# Minibinder interface design against a CopG domain protein

The starting design was a 63-residue minibinder with three helices, modelled against a largely helical surface of a ribbon-helix-helix protein CopG domain-containing protein from Alphaproteobacteria. All structures here were predicted, and the outcomes came from scoring their interfaces, not from measurement.

Target sequence: MANPGKKQRLSVYLEPAVTKSLAEYAARRGQSRSLIAEAAIASFLSPDAAERQEAAIAKRLDQLDRRMTRLERDLGIAVETLAVFVRNWLMTNPPLPEPAQAAARAQAGERYDAFVAALGRRLAKGPRLRQEVSEDVPGDSPAE

Starting design: SLEVELTDEEIENMTKYEMAETVLGWLDEIRNDPDMSIFSKARALIKTRFHFIKYLMMHYPGF

Modelled complex:
């Protein structure tokens, strides 16, 4: 037959937001504030809780490290791909004749806006919040 | 830090050679800057690509 230990009084000063949260949690569960507070302190002081928290943080940091490594590789590939394209474009594609250049300039704004809109539609098939592409392009941005 | 900025007037008046050197120069800085975060490099790469695309749109009507 186990004897429950006599409980001892502990007095603390808590920020009002903390006291309110404790009261609300206890009310939702139909339990005393003292019972909830004792359980929370016991859980926080548990050696297993500290070890679990450390393991969870280490796991999340490892996941972030792997994601960053892949992002770095993908960025490097993108940089090198564009560099190769530009060099080949320069070497294999002569400038347009003068009349064709004048025509291209006359329609460039509309063609560029259409391209940006088409890109935006492709990005919207994923996250809808990816409308920032037009804001990252300086076309309508500051000129001095 | 790397500034990837050209006005529409600057892009319009650049030769193919000047544009290629500008783009390749920006890519070299992105490649080699130890002080840029990967996020700053990604943003700079996006801007570089769109400057190049805008140049193509201005100077290559069949693009």
């Amino acid at each position: 037959m186990a004897n429950p230990g006599k409980k001892q009084r502990l007095s603390v000063y808590l920020e009002p937001a903390v006291t309110k949260s404790l009261a609300e949690y206890a009310a939702r569960r139909g339990q005393s504030r003292s019972l909830i507070a004792e359980a929370a302190i016991a859980s926080f002081l548990s050696p297993d809780a500290a070890e679990r928290q450390e393991a969870a943080i280490a796991k999340r940091l490892d996941q972030l490290d792997r994601r960053m490594t892949r992002l770095e590789r993908d960025l490097g590939i993108a940089v090198e791909t564009l560099a190769v394209f530009v060099r080949n474009w320069l070497m294999t594609n002569p400038p347009l004749p003068e009349p064709a250049q004048a025509a291209a300039r006359a329609q460039a704004g509309e063609r560029y806006d259409a391209f940006v809109a088409a890109l935006g539609r492709r990005l919207a098939k994923g996250p809808r919040l990816r409308q920032e592409v037009s804001e990252d392009v300086p076309g309508d941005s500051p000129a001095e | 830090s790397l500034e990837v900025e050209l006005t529409d007037e600057e892009i319009e008046n650049m030769t193919k050679y000047e544009m290629a050197e500008t783009v390749l120069g920006w890519l070299d800085e992105i490649r080699n800057d130890p002080d840029m975060s990967i996020f700053s490099k990604a943003r700079a790469l996006i801007k570089t690509r769109f400057h190049f695309i805008k140049y193509l749109m201005m100077h290559y009507p069949g693009f």

The binder's second helix lay along the target from Val79 to Leu90, with binder Arg31 forming a salt bridge to target Glu80. The third helix ran from target Leu71 to Trp89 and also met another target helix carrying Tyr112 and Phe115. The binder's tail reached target Leu96, Ala104 and Arg111. Each mutant was made from and compared with the reference, meaning the best design so far.

## 1. K16R

K16R was predicted to be very helpful. In the binder's second helix, Lys16 had rested against target Trp89, Leu90 and Pro95 and hydrogen bonded to the backbone of Trp89 and Asn93. Arginine kept that packing, added target Pro94 and bonded to the Leu90 backbone instead. Its broad, flat guanidinium group may have fitted better where the target helix gives way to a loop. This mutant became the reference.

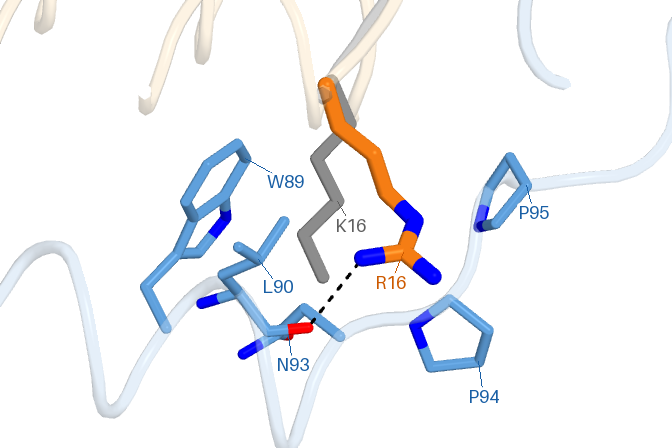
K16R, with the old side chain in gray, the new one in orange, and target Trp89, Leu90, Asn93, Pro94 and Pro95 in blue. Only one of the repeated predictions is pictured each time, with dashes for its possible hydrogen bonds; the description keeps to bonds found in a majority of the models.

## 2. M57F

The M57F mutant was inferior by the score and was dropped. At this third-helix position, both side chains touched target Arg111, Tyr112 and Phe115. Nearby, binder Met58 lost its backbone hydrogen bond to target Arg105, binder Tyr60 shifted from target Leu96 to Pro94 and Pro95, and binder Ile53 gained target Tyr112. The rigid ring may have displaced its neighbours in this version of the binder.

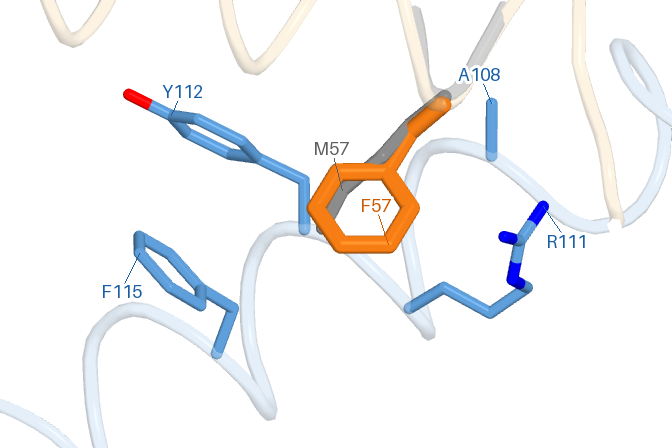
M57F beside target Ala108, Arg111, Tyr112 and Phe115.

## 3. M19I, F50L and M57F

Together, M19I, F50L and M57F were predicted to be very harmful and were discarded. Binder Met19, in the second helix, had made no steady target contact, while binder Phe50 and Met57 had shared target Tyr112 and Phe115. The mutant could not be placed reliably on the target, so contacts could not explain the result or single out a change.

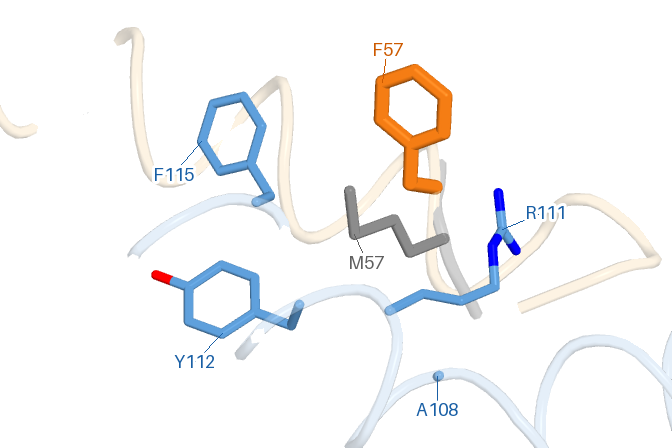
M57F laid onto the reference pose, near target Arg111, Tyr112 and Phe115.

## 4. E12G, F50Y and F63I

Combining E12G, F50Y and F63I gave a far inferior score, so the reference stood. Glycine in the first helix removed a salt bridge to target Arg105. Binder Tyr50 hydrogen bonded to target Tyr112 but lacked phenylalanine's contacts with Phe115 and Leu119. In the tail, position 63 lost its backbone hydrogen bond to target Arg111. Any of these losses, or glycine's tendency to loosen helices, could have contributed.

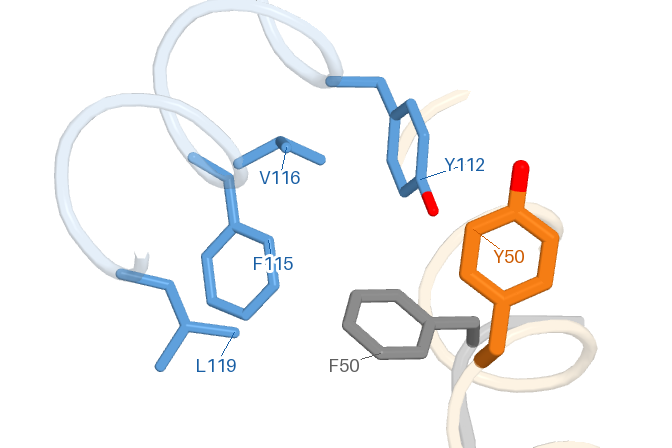
F50Y with target Tyr112, Phe115, Val116 and Leu119.

## 5. D28E, R49I and F50L

The mutant carrying D28E, R49I and F50L was superior by the score. Binder position 28, in the second helix, had no steady target contact before or after, and position 49, in the third, only grazed target Leu82 either way. Binder Leu50 merely brushed target Tyr112 and Phe115, where phenylalanine had lain against both and Leu119. Elsewhere, binder Arg16 gained a hydrogen bond to the target Asn93 backbone, and binder Leu45 lost target Ala78.

These contacts did not clearly explain the gain, and no change could be credited alone. All three joined K16R in the new reference.

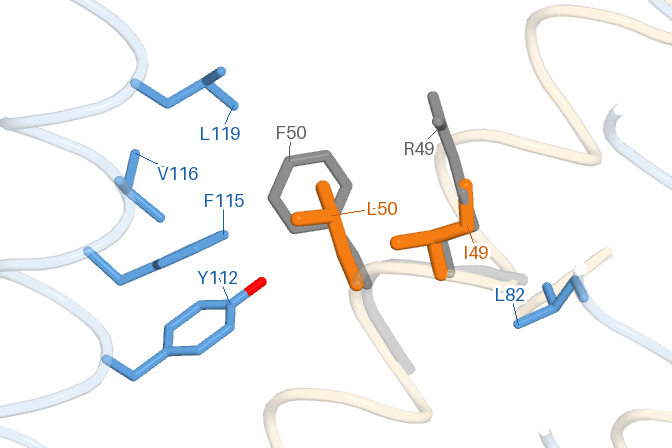
F50L and R49I near target Leu82, Tyr112, Phe115 and Leu119.

## 6. M57F

On the new reference, M57F was predicted to be harmless, scoring about the same, and was not adopted. The ring kept methionine's contacts with target Arg111, Tyr112 and Phe115 and added Ala108, while binder Pro61 reached target Ala100. This time binder Met58 kept its backbone hydrogen bond. The contrast with mutant 2 suggested that the surrounding sequence decided whether the ring was tolerated.

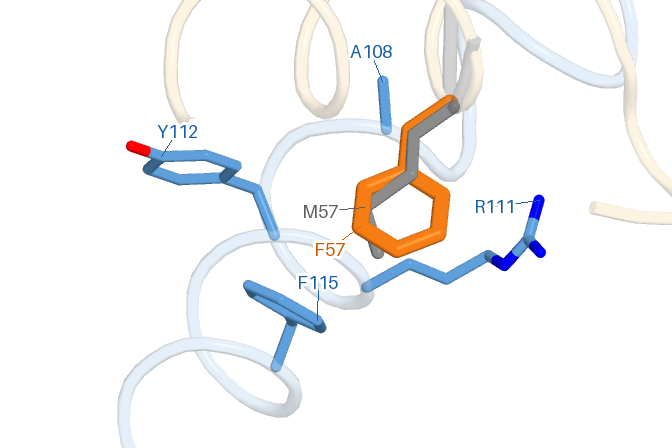
M57F among target Ala108, Arg111, Tyr112 and Phe115.

## 7. L27F

L27F was predicted to be harmful and was not kept. From the second helix, phenylalanine met the same target residues as leucine: Val79, Leu82 and Ala83. Binder Arg31 and Ile49 even gained packing against target Glu80 and Leu82, respectively. The contacts did not account for the decline, though leucine's shape may have suited this hydrophobic patch better than a bulky ring.

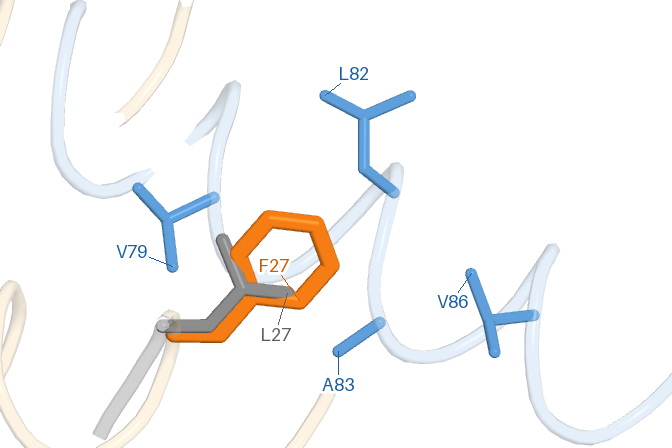
L27F facing target Val79, Leu82, Ala83 and Val86.

## 8. L50E

By the score, L50E was inferior, and leucine stayed. Glutamate hydrogen bonded to target Tyr112, and the backbone of binder Met57 and Tyr60 bonded to target Arg111. However, Met57 lost target Phe115, and binder Arg16 lost its bond to target Asn93. Stripping water from a carboxylate beside an aromatic surface may have cost more than the new bonds returned.

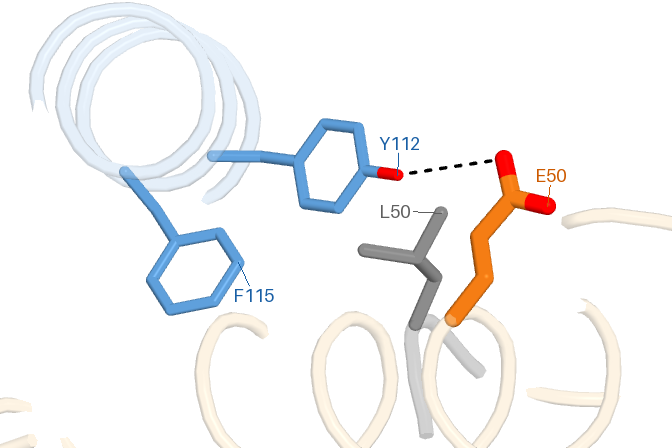
L50E next to target Tyr112 and Phe115.

## 9. F52I

The F52I change was predicted to be harmful and was set aside. In the binder's third helix, Phe52 had nestled against target Phe85, Val86 and Trp89, whereas isoleucine reached only Leu82. Binder Arg16 also shifted, losing target Trp89 and trading its bonds to the Leu90 and Asn93 backbone for one to Met91. The aromatic ring probably filled a space that the shorter, branched side chain could not.

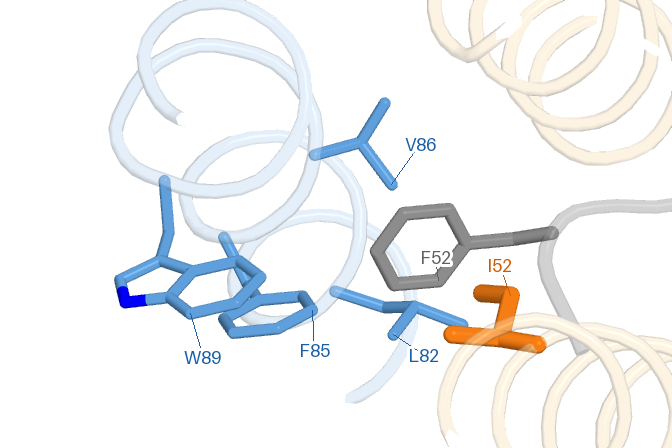
F52I with target Leu82, Phe85, Val86 and Trp89.

## 10. R31K

R31K was neither superior nor inferior by the score, so the reference kept arginine. At this end of the second helix, lysine preserved the salt bridge to target Glu80 and also lay against that residue. Either positive side chain appeared adequate.

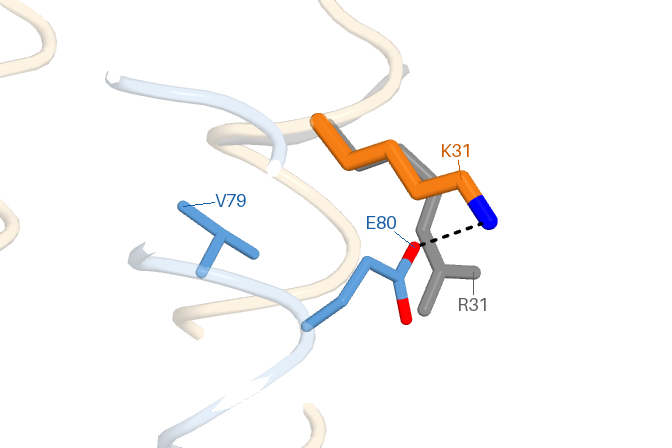
R31K beside target Val79 and Glu80.

## 11. R31N

R31N was predicted to be harmless, with no gain to carry forward. Asparagine replaced the salt bridge with a hydrogen bond to target Glu80 and touched Val79, while binder Leu45 lost target Leu75. A positive charge at binder position 31 therefore seemed dispensable.

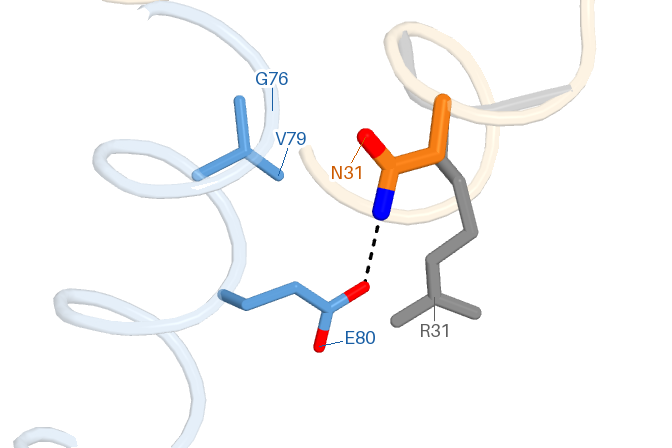
R31N near target Gly76, Val79 and Glu80.

## 12. R16K, E28D and L50R

With R16K, E28D and L50R, the mutant was far inferior by the score and was rejected. Binder Lys16 bonded to the backbone of target Trp89, Leu90 and Asn93 but lacked arginine's packing against Pro94 and Pro95. Binder Asp28 made no steady contact, and Arg50 only skimmed target Tyr112. Binder Met57 lost target Phe115, and binder Tyr60 lost target Pro94 and Leu96. The result agreed with mutant 1 in favoring arginine at 16, although the other changes may have shared the cost.

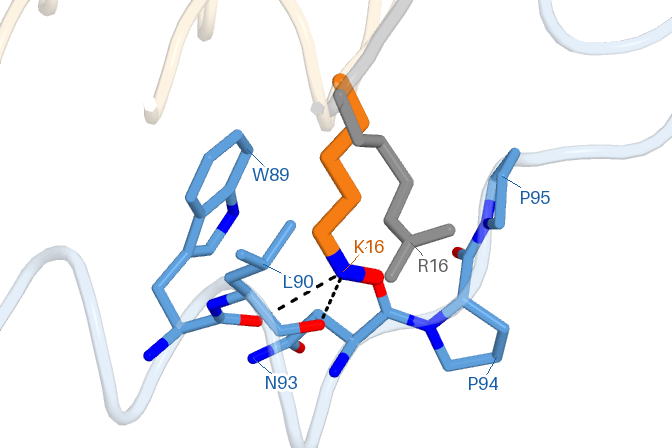
R16K with target Trp89, Leu90, Asn93, Pro94 and Pro95.

## 13. V23Y, I38R and I53W

The set V23Y, I38R and I53W was predicted to be severely harmful and went no further. Binder Val23 had lightly touched target Val86, binder Ile38 had sat against target Met68, Leu71, Glu72 and Leu75, and binder Ile53 had met target Phe115. No dependable arrangement of the complex emerged. Crowding by larger rings, or a charge on a mostly hydrophobic patch, remained only possible explanations.

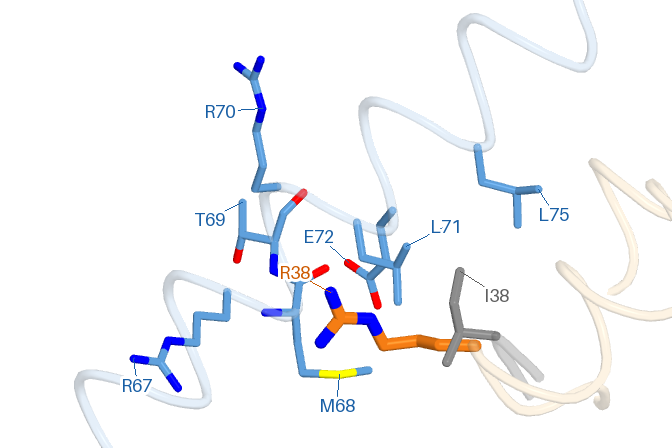
I38R laid onto the reference pose, near target Met68, Leu71, Glu72 and Leu75.

## 14. K54P, Y55R and H59Q

K54P, Y55R and H59Q produced a mutant far inferior by the score, and none was retained. In the third helix, binder Lys54 and Tyr55 had leaned on target Tyr112 and Trp89, respectively, and binder His59 had hydrogen bonded to target Gln101. The mutant's placement was too uncertain to reveal new contacts. Proline may have disrupted the helix, but its effect was not isolated.

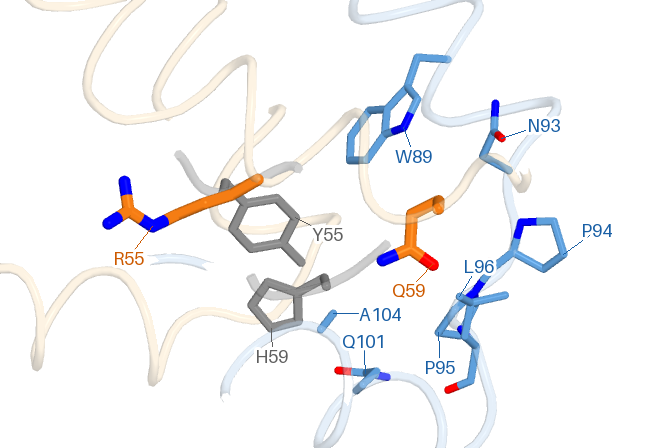
H59Q and Y55R laid onto the reference pose, with target Trp89, Asn93, Leu96 and Gln101.

## 15. V23I

The prediction for V23I was harmless, about level with the reference, which kept valine. The extra carbon in the second helix turned a glancing touch on target Val86 into fuller packing. Binder Leu45, Ile53 and Pro61 gained target Ala78, Tyr112 and Ala100, respectively. As in mutant 6, added contacts did not ensure a better score.

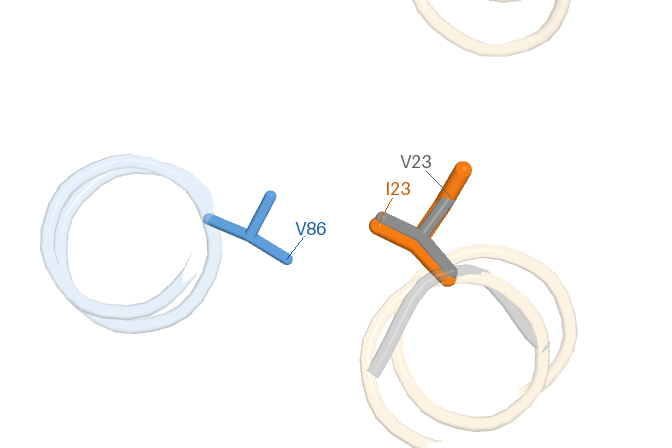
V23I opposite target Val86.

## 16. E12A

E12A left the score essentially unchanged, a harmless change that was not taken up. Binder Glu12 had formed a salt bridge with target Arg105, which alanine scarcely reached. The pair probably contributed little, as is common when water competes for both charges. Losing it was thus unlikely to explain mutant 4 by itself.

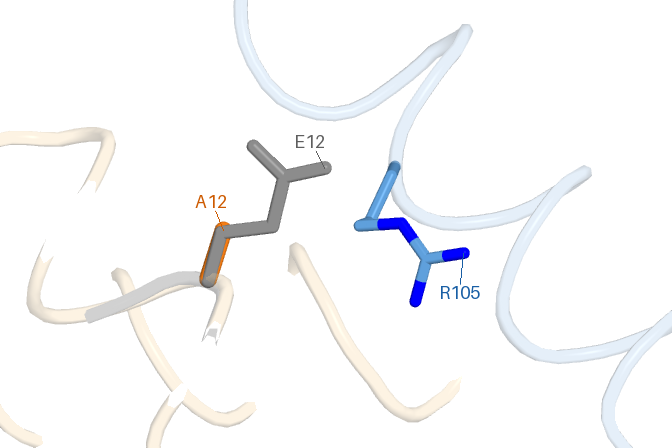
E12A beside target Arg105.

## 17. R16Q, Y55H and M57V

R16Q, Y55H and M57V were jointly predicted to be harmful, and the reference remained. Binder Gln16 kept target Trp89, Pro95 and the Asn93 backbone bond but lost Leu90 and Pro94, and binder Tyr17 also lost Leu90. Binder His55 hardly reached target Trp89, while binder Val57 exchanged target Phe115 for Ala108. The smaller side chains may have covered these hydrophobic residues less well, though their effects could not be separated.

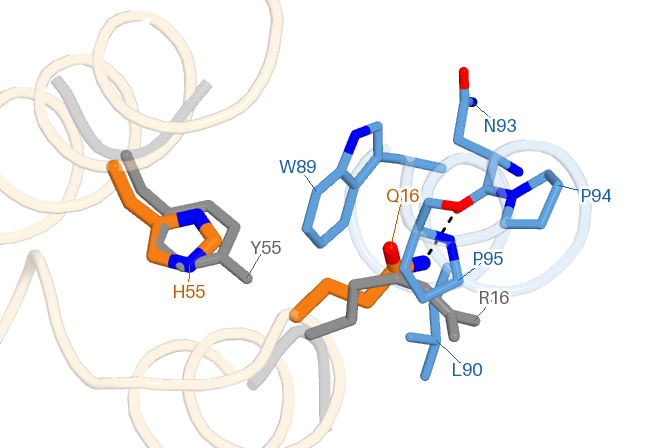
R16Q and Y55H around target Trp89, Leu90, Asn93, Pro94 and Pro95.

## The final design and what the predictions favored

The best design was mutant 5, carrying K16R, D28E, R49I and F50L. It was far superior to the start by the score, and its interface was predicted with confidence.

Final design: SLEVELTDEEIENMTRYEMAETVLGWLEEIRNDPDMSIFSKARALIKTILHFIKYLMMHYPGF

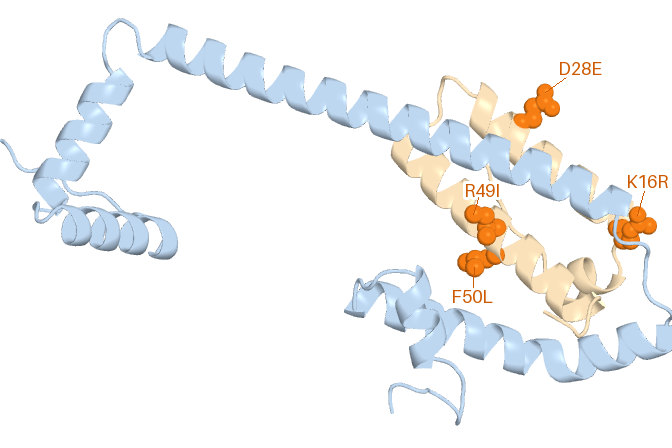
The whole final complex, with the target in pale blue, the binder in pale orange and the side chains that differ from the start as orange spheres.

The predictions favored arginine at binder position 16, lying across target Trp89, Leu90, Pro94 and Pro95 and donating hydrogen bonds to the backbone there. They also preferred phenylalanine to isoleucine at 52, against target Phe85, Val86 and Trp89, and leucine to phenylalanine at 27, against target Val79, Leu82 and Ala83. At 50, near target Tyr112 and Phe115, nonpolar leucine was preferred to glutamate. Binder Ile38, Ile53 and Tyr55 extended the hydrophobic face but were changed only in combinations, and other contributors such as Leu24, Leu45 and Tyr60 were never varied.

The salt bridges from binder positions 12 and 31 each appeared optional, position 23 accepted isoleucine, and methionine was the safer choice at 57. The predictions argued against extra bulk at 27, charge at 50 and loss of the ring at 52. Less certainly, since the evidence came from combined changes, they also disfavored proline in the third helix and large or charged replacements along the hydrophobic face.